# Fitting a minibinder to a winged helix-turn-helix regulator

The starting design is a helical minibinder of 77 residues that rests helices 1 and 3 against its target, a winged helix-turn-helix transcriptional regulator from Kordiimonas.

Target: MEKQGTYQLEDEKAIVPEKLRSQCGIAAALDLIGDRWTLLIIRDLMFHGRNTYQEIQNGPEQISTSTLAAKLKMLEEKGLIGKEMYQENPVRHRYYLTSAGNRLRPVLLAIGKWADTEVEGIGCQPLFPQNDQDA

Starting design: QSEKYLIQQAYTKLAWAAIEKDDEKEVQKVIADFTEELASKFSPEVTAEVVAQFLEMVQLAKESVEKARKRAKKKNN

Predicted complex (target, then binder):
Amino acid sequence: MEKQGTYQLEDEKAIVPEKLRSQCGIAAALDLIGDRWTLLIIRDLMFHGRNTYQEIQNGPEQISTSTLAAKLKMLEEKGLIGKEMYQENPVRHRYYLTSAGNRLRPVLLAIGKWADTEVEGIGCQPLFPQNDQDA
Amino acid sequence: QSEKYLIQQAYTKLAWAAIEKDDEKEVQKVIADFTEELASKFSPEVTAEVVAQFLEMVQLAKESVEKARKRAKKKNN
């Protein structure tokens, strides 16, 4: 269903921030995805299929339990990921990208390519092999 | 709607496992199975788009594994 205003087709849903600091799109993007963790969570879902809480928590960057819980909730509220229950006893969820979250793909690829050029000692970003740590 | 990305996430795990083992036959099987499952549930246009993204990811994953192996050899020298 389409209404006048900001709501449109699901795949074309616009994210409406509470308040813009400026008209700069980079500033607006940073307000949504500019912390140390959000793009790493998106990376895990998008490029590794890591989609349970434990899988994401066990990633190489060692995100804390409280931070991960807060970021997953924020990402869900912003419409970048969804959550589904796959087990009831105990309740367990897996996370998935929405179309809006998936549209971050070129952003992650560009960040990884820039870092591959400018930062010493890294691999082909944004992807890390499972065995980049001890086997 | 978002089911296609859930499916992609599951097959992405399988692709990584196959790529890390250098099992090209298994990589191709993962791609074929993924394509078939998407085609059974989505239009040809959606299937083509998501498969293209998946193929790009597979290629990037292969390159990433190769670079990681070269770095491991350099560290041991």

On binder helix 1, Tyr5, Leu6 and Gln9 lie along or beside the target's Arg94–Leu97 strand, while Thr12 and Trp16 meet target His48. On helix 3, Glu56 pairs with target Arg105, Met57 touches target Phe47, and later residues follow the loop around target Leu127.

All structures and binding effects described here are computed, not measured. Each trial modifies the parent sequence, meaning the best design so far, and is compared with it. Residues belong to the binder unless marked as the target's.

## Around target Phe47 and His48

Problem 1. Does T12F, on helix 1, damage predicted binding?

Solution. It does, severely. Thr12 nestles against target His48 and Gly49, whereas the phenylalanine variant cannot be placed reliably. The ring probably needs more room than this spot offers.

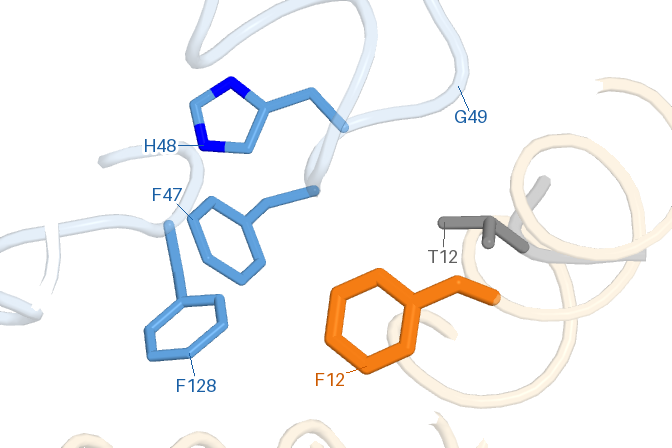
T12F, with the old side chain in gray, the new in orange, and target Phe47, His48 and Gly49 in blue. Dashes in these pictures mark polar contacts in a single prediction; a bond that most other predictions lack is treated as absent in the text.

Problem 2. Is it true that M57F, on helix 3, would leave binding unaffected?

Solution. No, predicted binding rises, and M57F joins the parent sequence. Both side chains touch target Phe47, but a rigid aromatic ring may fit it better. Thr12 now reaches that residue too, although Ser64 loses contacts with the target's loop.

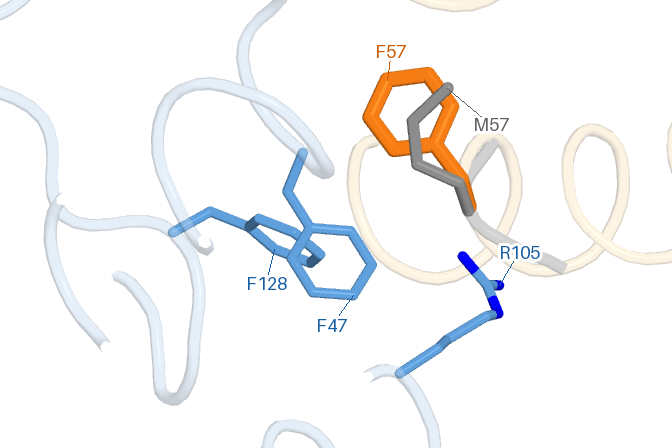
M57F beside target Phe47, Arg105 and Phe128.

Problem 3. Would the binder bind better or worse after W16Q?

Solution. Far worse, by prediction. Trp16 leans on target His48 and hydrogen-bonds to the backbone of target Phe47. With glutamine, no convincing complex emerges. Its amide can donate a hydrogen bond, but presumably cannot replace the broad ring surface.

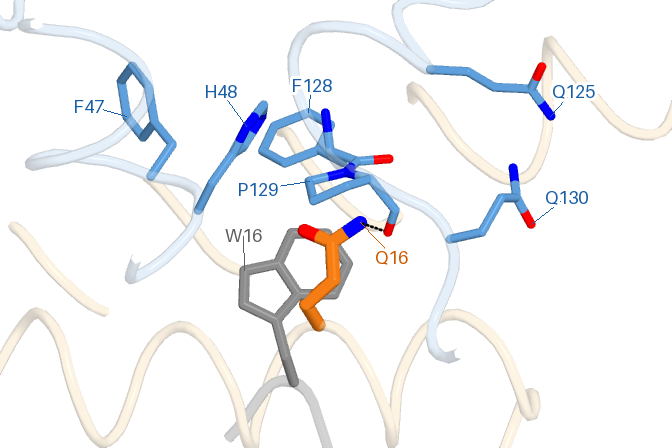
W16Q near target Phe47, His48 and Pro129.

Problem 4. With Phe57 in place, does T12F damage modelled binding?

Solution. It does; binding again suffers greatly in the model. Thr12 now contacts target Phe47, His48 and Gly49, and the substitution leaves the docking uncertain. The space still appears too tight for a ring.

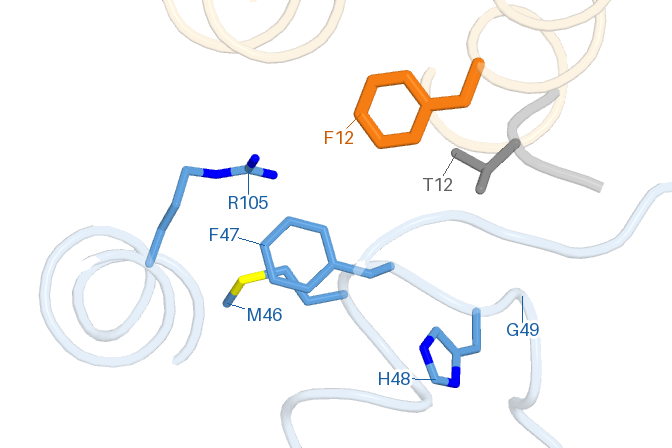
T12F among target Met46, Phe47, His48 and Gly49.

## The middle of helix 3

Problem 5. Is it true that E56K would make no difference to binding?

Solution. No, expected binding drops sharply. Glu56 forms a salt bridge with target Arg105, and the variant has no dependable bound arrangement. Lysine would turn that attraction into repulsion between positive charges, a likely cause.

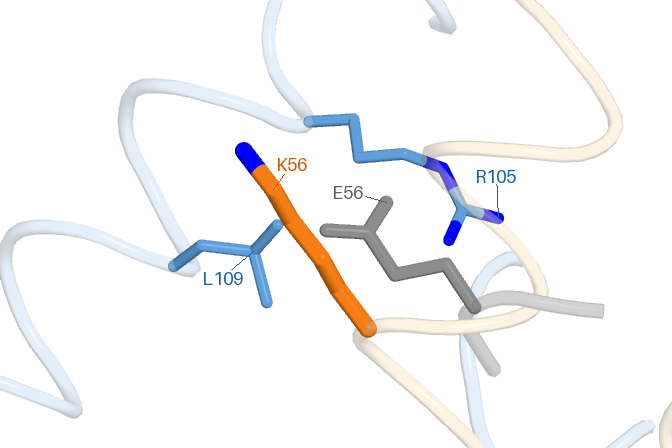
E56K with target Arg105 and Leu109.

Problem 6. Would binding be better or worse after L60F?

Solution. Much worse, as computed. Leu60 only grazes target Leu109, yet phenylalanine leaves the binder without a credible position. Light contact apparently need not mean spare room.

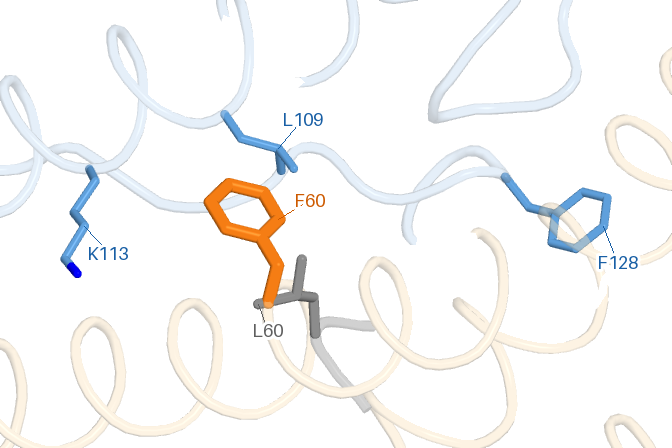
L60F near target Leu109, Lys113 and Phe128.

Problem 7. Does A61M harm predicted binding?

Solution. It does, heavily. Ala61 has no lasting target contact, and the methionine variant cannot be docked with confidence. The contacts do not explain this, though a longer side chain might disturb the binder's own packing.

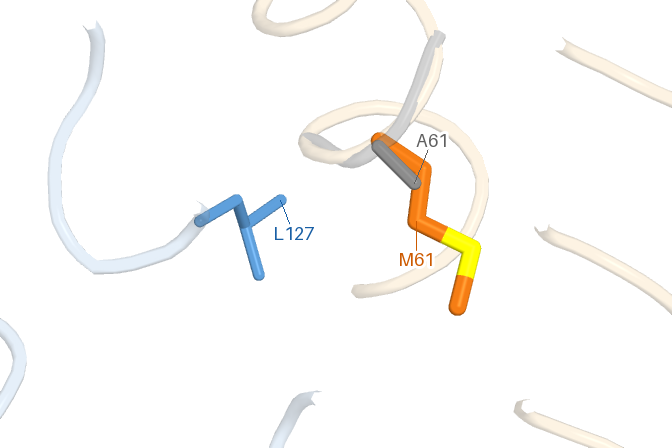
A61M beside target Leu127.

## Helix 1 and the target's strand and loops

Problem 8. Is it true that Q9M would leave binding unchanged?

Solution. No, predicted binding falls. Gln9 hydrogen-bonds to the backbone of target Tyr95 and Leu97. Methionine adds packing against target Asn51 and Tyr96 but forfeits those bonds, and Thr12 loses touch with target Phe47. The exposed backbone seems to need a polar partner.

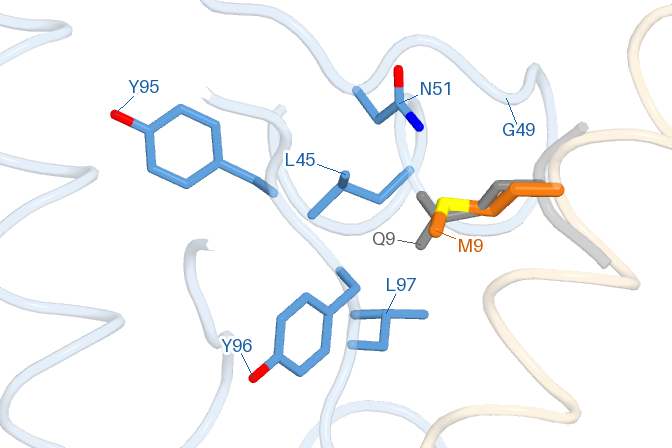
Q9M among target Asn51, Tyr95, Tyr96 and Leu97.

Problem 9. Would the binder hold better or worse after W16F?

Solution. Far worse in the model, with no trustworthy placement. Phenylalanine is aromatic but smaller, and lacks the ring NH that tryptophan offers the backbone of target Phe47. Together with W16Q, this suggests that both size and hydrogen bonding matter.

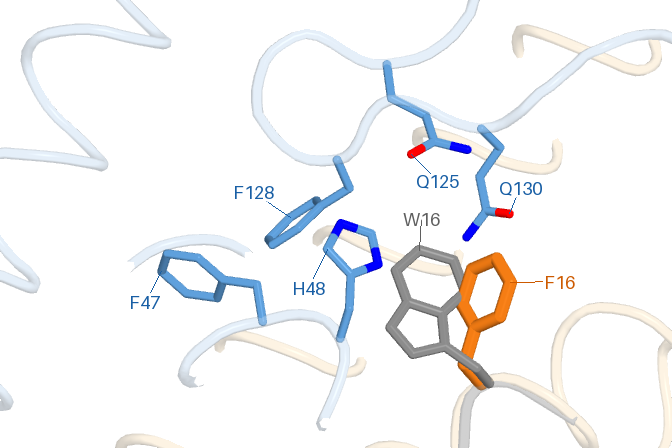
W16F laid onto the earlier design's pose, near target Phe47 and His48.

Problem 10. Does Y5V weaken computed binding?

Solution. It does. Tyr5 lies against target Leu97, Thr98 and Asn102, while valine touches only target Tyr96. Gln9 picks up hydrogen bonds nearby, but these apparently cannot offset valine's shorter reach.

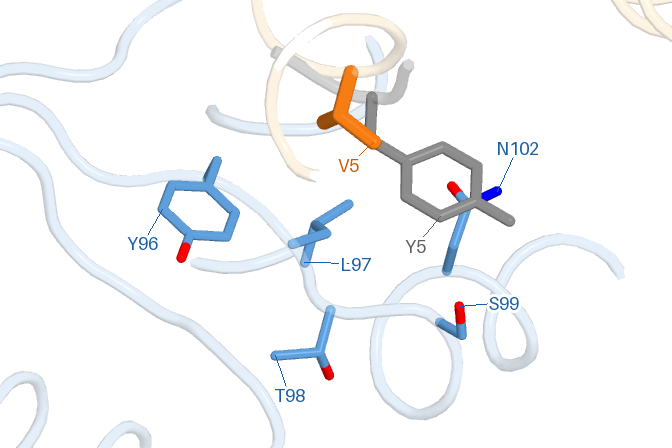
Y5V alongside target Tyr96, Thr98 and Asn102.

Problem 11. Is it true that S64F, on helix 3, would leave binding unaffected?

Solution. No, a large drop is predicted. Ser64 brushes target Cys124 and Phe128, and the variant settles into no clear binding mode. A bulky ring probably crowds this loop.

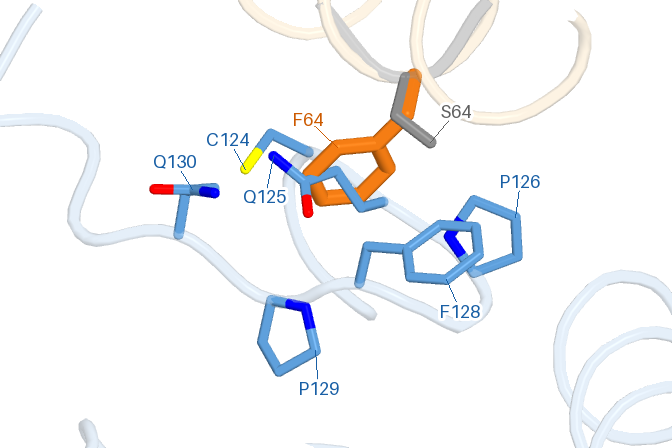
S64F laid onto the earlier design's pose, by target Cys124 and Phe128.

Problem 12. Would binding be better or worse after Y5Q?

Solution. Better, by prediction, so Y5Q enters the parent sequence. Like valine, glutamine trades tyrosine's packing for contact with target Tyr96, but it also hydrogen-bonds to target Asn102, which may make the difference. Ser2 gains a hydrogen bond to target Glu84, and Leu6 exchanges target Tyr96 for that same glutamate.

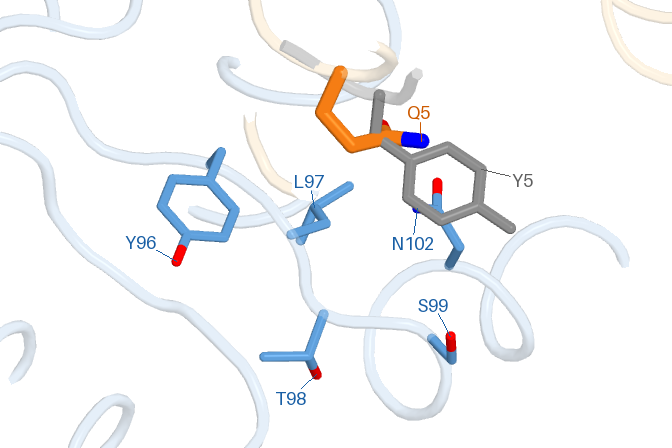
Y5Q with target Tyr96, Thr98 and Asn102.

## The rims and centre of the interface

Problem 13. Does E66A, on helix 3, damage predicted binding?

Solution. It doesn't; computed binding is stable. Neither side chain engages the target consistently, so this charge seems unimportant to the interface. The parent sequence keeps Glu66.

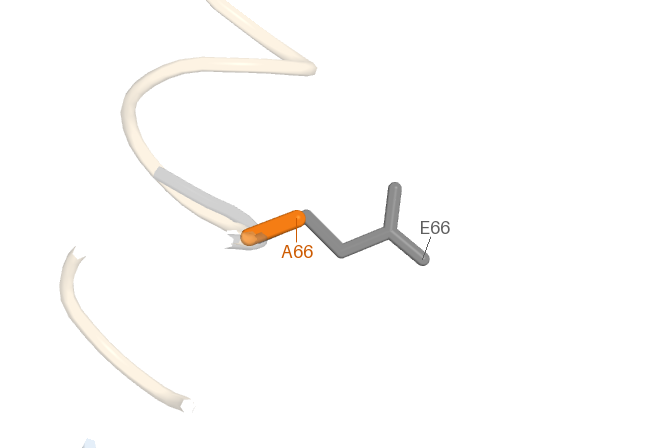
E66A, with the old binder laid onto the new pose and no target residue near enough to draw.

Problem 14. Is it true that S2G, L6M and V30I together would leave binding unchanged?

Solution. No, modelled binding declines. Gly2 lacks serine's hydrogen bond to target Glu84, and Met6 loses that neighbour while retaining target Arg94. Gln5 also loses its bond to target Asn102. Position 30, on helix 2, stays off the interface. No single substitution can be blamed.

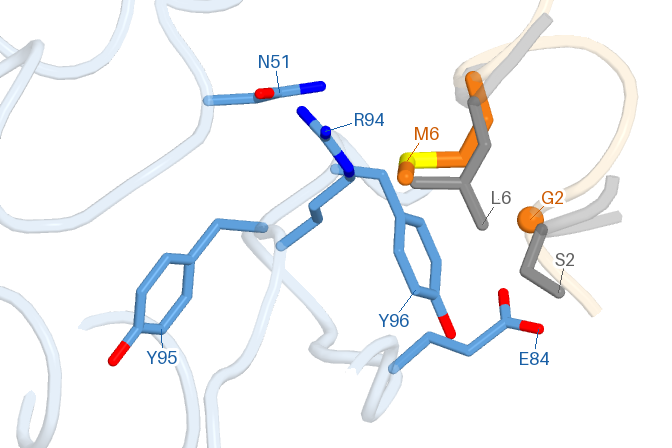
L6M and S2G near target Glu84, Arg94 and Tyr96.

Problem 15. Would the binder bind better or worse after R71H?

Solution. Neither; predicted binding is similar, and Arg71 stays. In this model of the parent sequence, the arginine, late in helix 3, has no regular target partner, and histidine merely skims target Gly121.

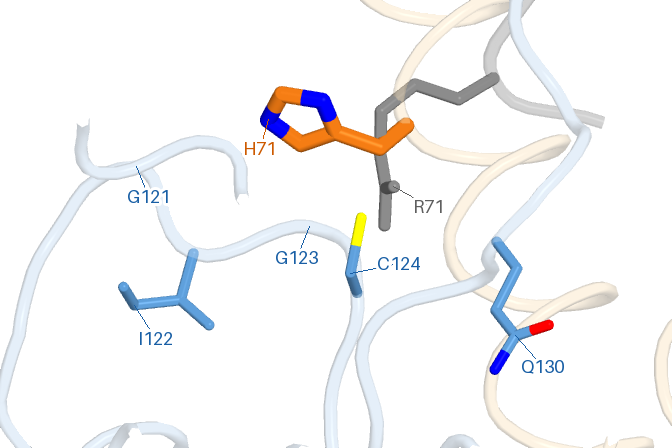
R71H beside target Gly121, Ile122 and Cys124.

Problem 16. Do A10D, T12I and K67S together damage expected binding?

Solution. They don't; predicted binding improves greatly, and all three join the parent sequence. On helix 1, Asp10 forms a salt bridge with target Arg94 where alanine offered nothing, and Lys13 no longer sits close to that like charge. Ile12, branched like threonine, keeps contact with target His48 but not target Gly49.

On helix 3, Lys67 only brushes target Cys124, whereas Ser67 rests against it and hydrogen-bonds to the backbone of target Gln125. Leu60 and Ser64 gain contacts along the same loop. Better charge pairing and a closer loop fit may both help, but no substitution is tested alone.

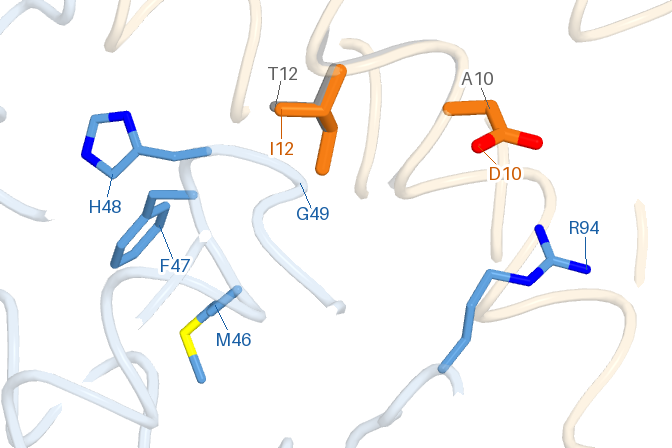
T12I and A10D with target His48, Gly49 and Arg94.

Problem 17. Is it true that F57V would have no effect on binding?

Solution. No, computed binding falls steeply. Phe57 spans target Phe47 and Leu127, while valine reaches only the former. Leu60 loses target Leu109, and Ser67 lets go of the loop, suggesting that the ring helps seat helix 3.

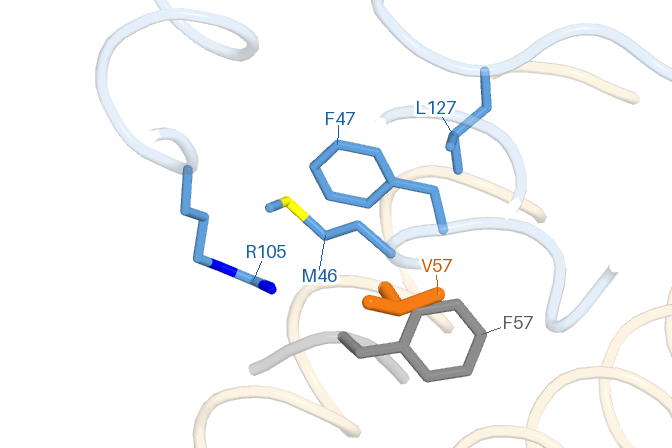
F57V near target Phe47, Arg105 and Leu127.

Problem 18. Would binding be better or worse after S2W?

Solution. Far worse, by prediction. Tryptophan still touches target Tyr96 but sacrifices the hydrogen bond to target Glu84. Gln5 and Gln9 also lose contacts with the strand, so the added bulk may displace helix 1.

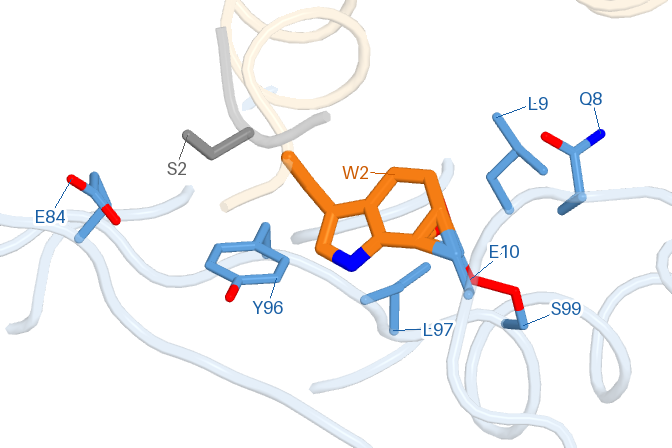
S2W beside target Glu10, Glu84 and Tyr96.

## What the target wants from a binder

The best design comes from trial 16. It carries Y5Q, A10D, T12I, M57F and K67S, and is predicted to bind far better than the starting design, with a confidently modelled interface.

Final design: QSEKQLIQQDYIKLAWAAIEKDDEKEVQKVIADFTEELASKFSPEVTAEVVAQFLEFVQLAKESVESARKRAKKKNN

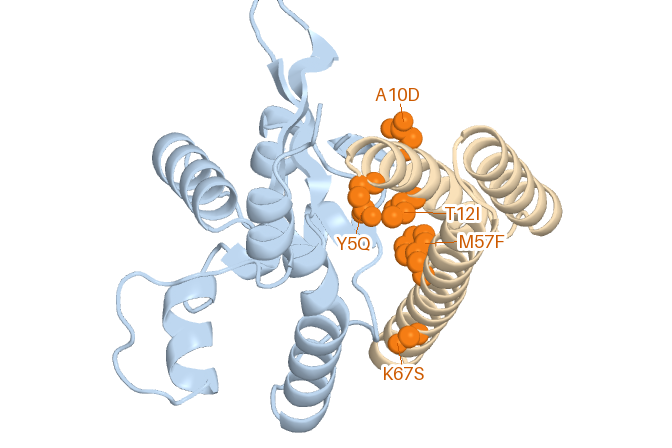
The whole final complex, with the target pale blue, the binder pale orange and side chains that differ from the start as orange spheres.

Along the target's strand and its surroundings, the predictions favor polar partners: a small Ser2 for target Glu84, Gln5 for target Asn102, and Gln9 for exposed backbone. At the centre they favor aromatic rings, with Trp16 against target His48 and Phe57 bridging target Phe47 and Leu127. Target Arg105 calls for an acidic residue at position 56. Asp10 opposite target Arg94, a compact Ile12 and a small, polar Ser67 are favored as a group.

The predictions argue against bulky replacements at positions 2, 12, 60, 61 and 64, smaller side chains at 16 and 57, valine at 5, methionine at 9, and a positive charge at 56.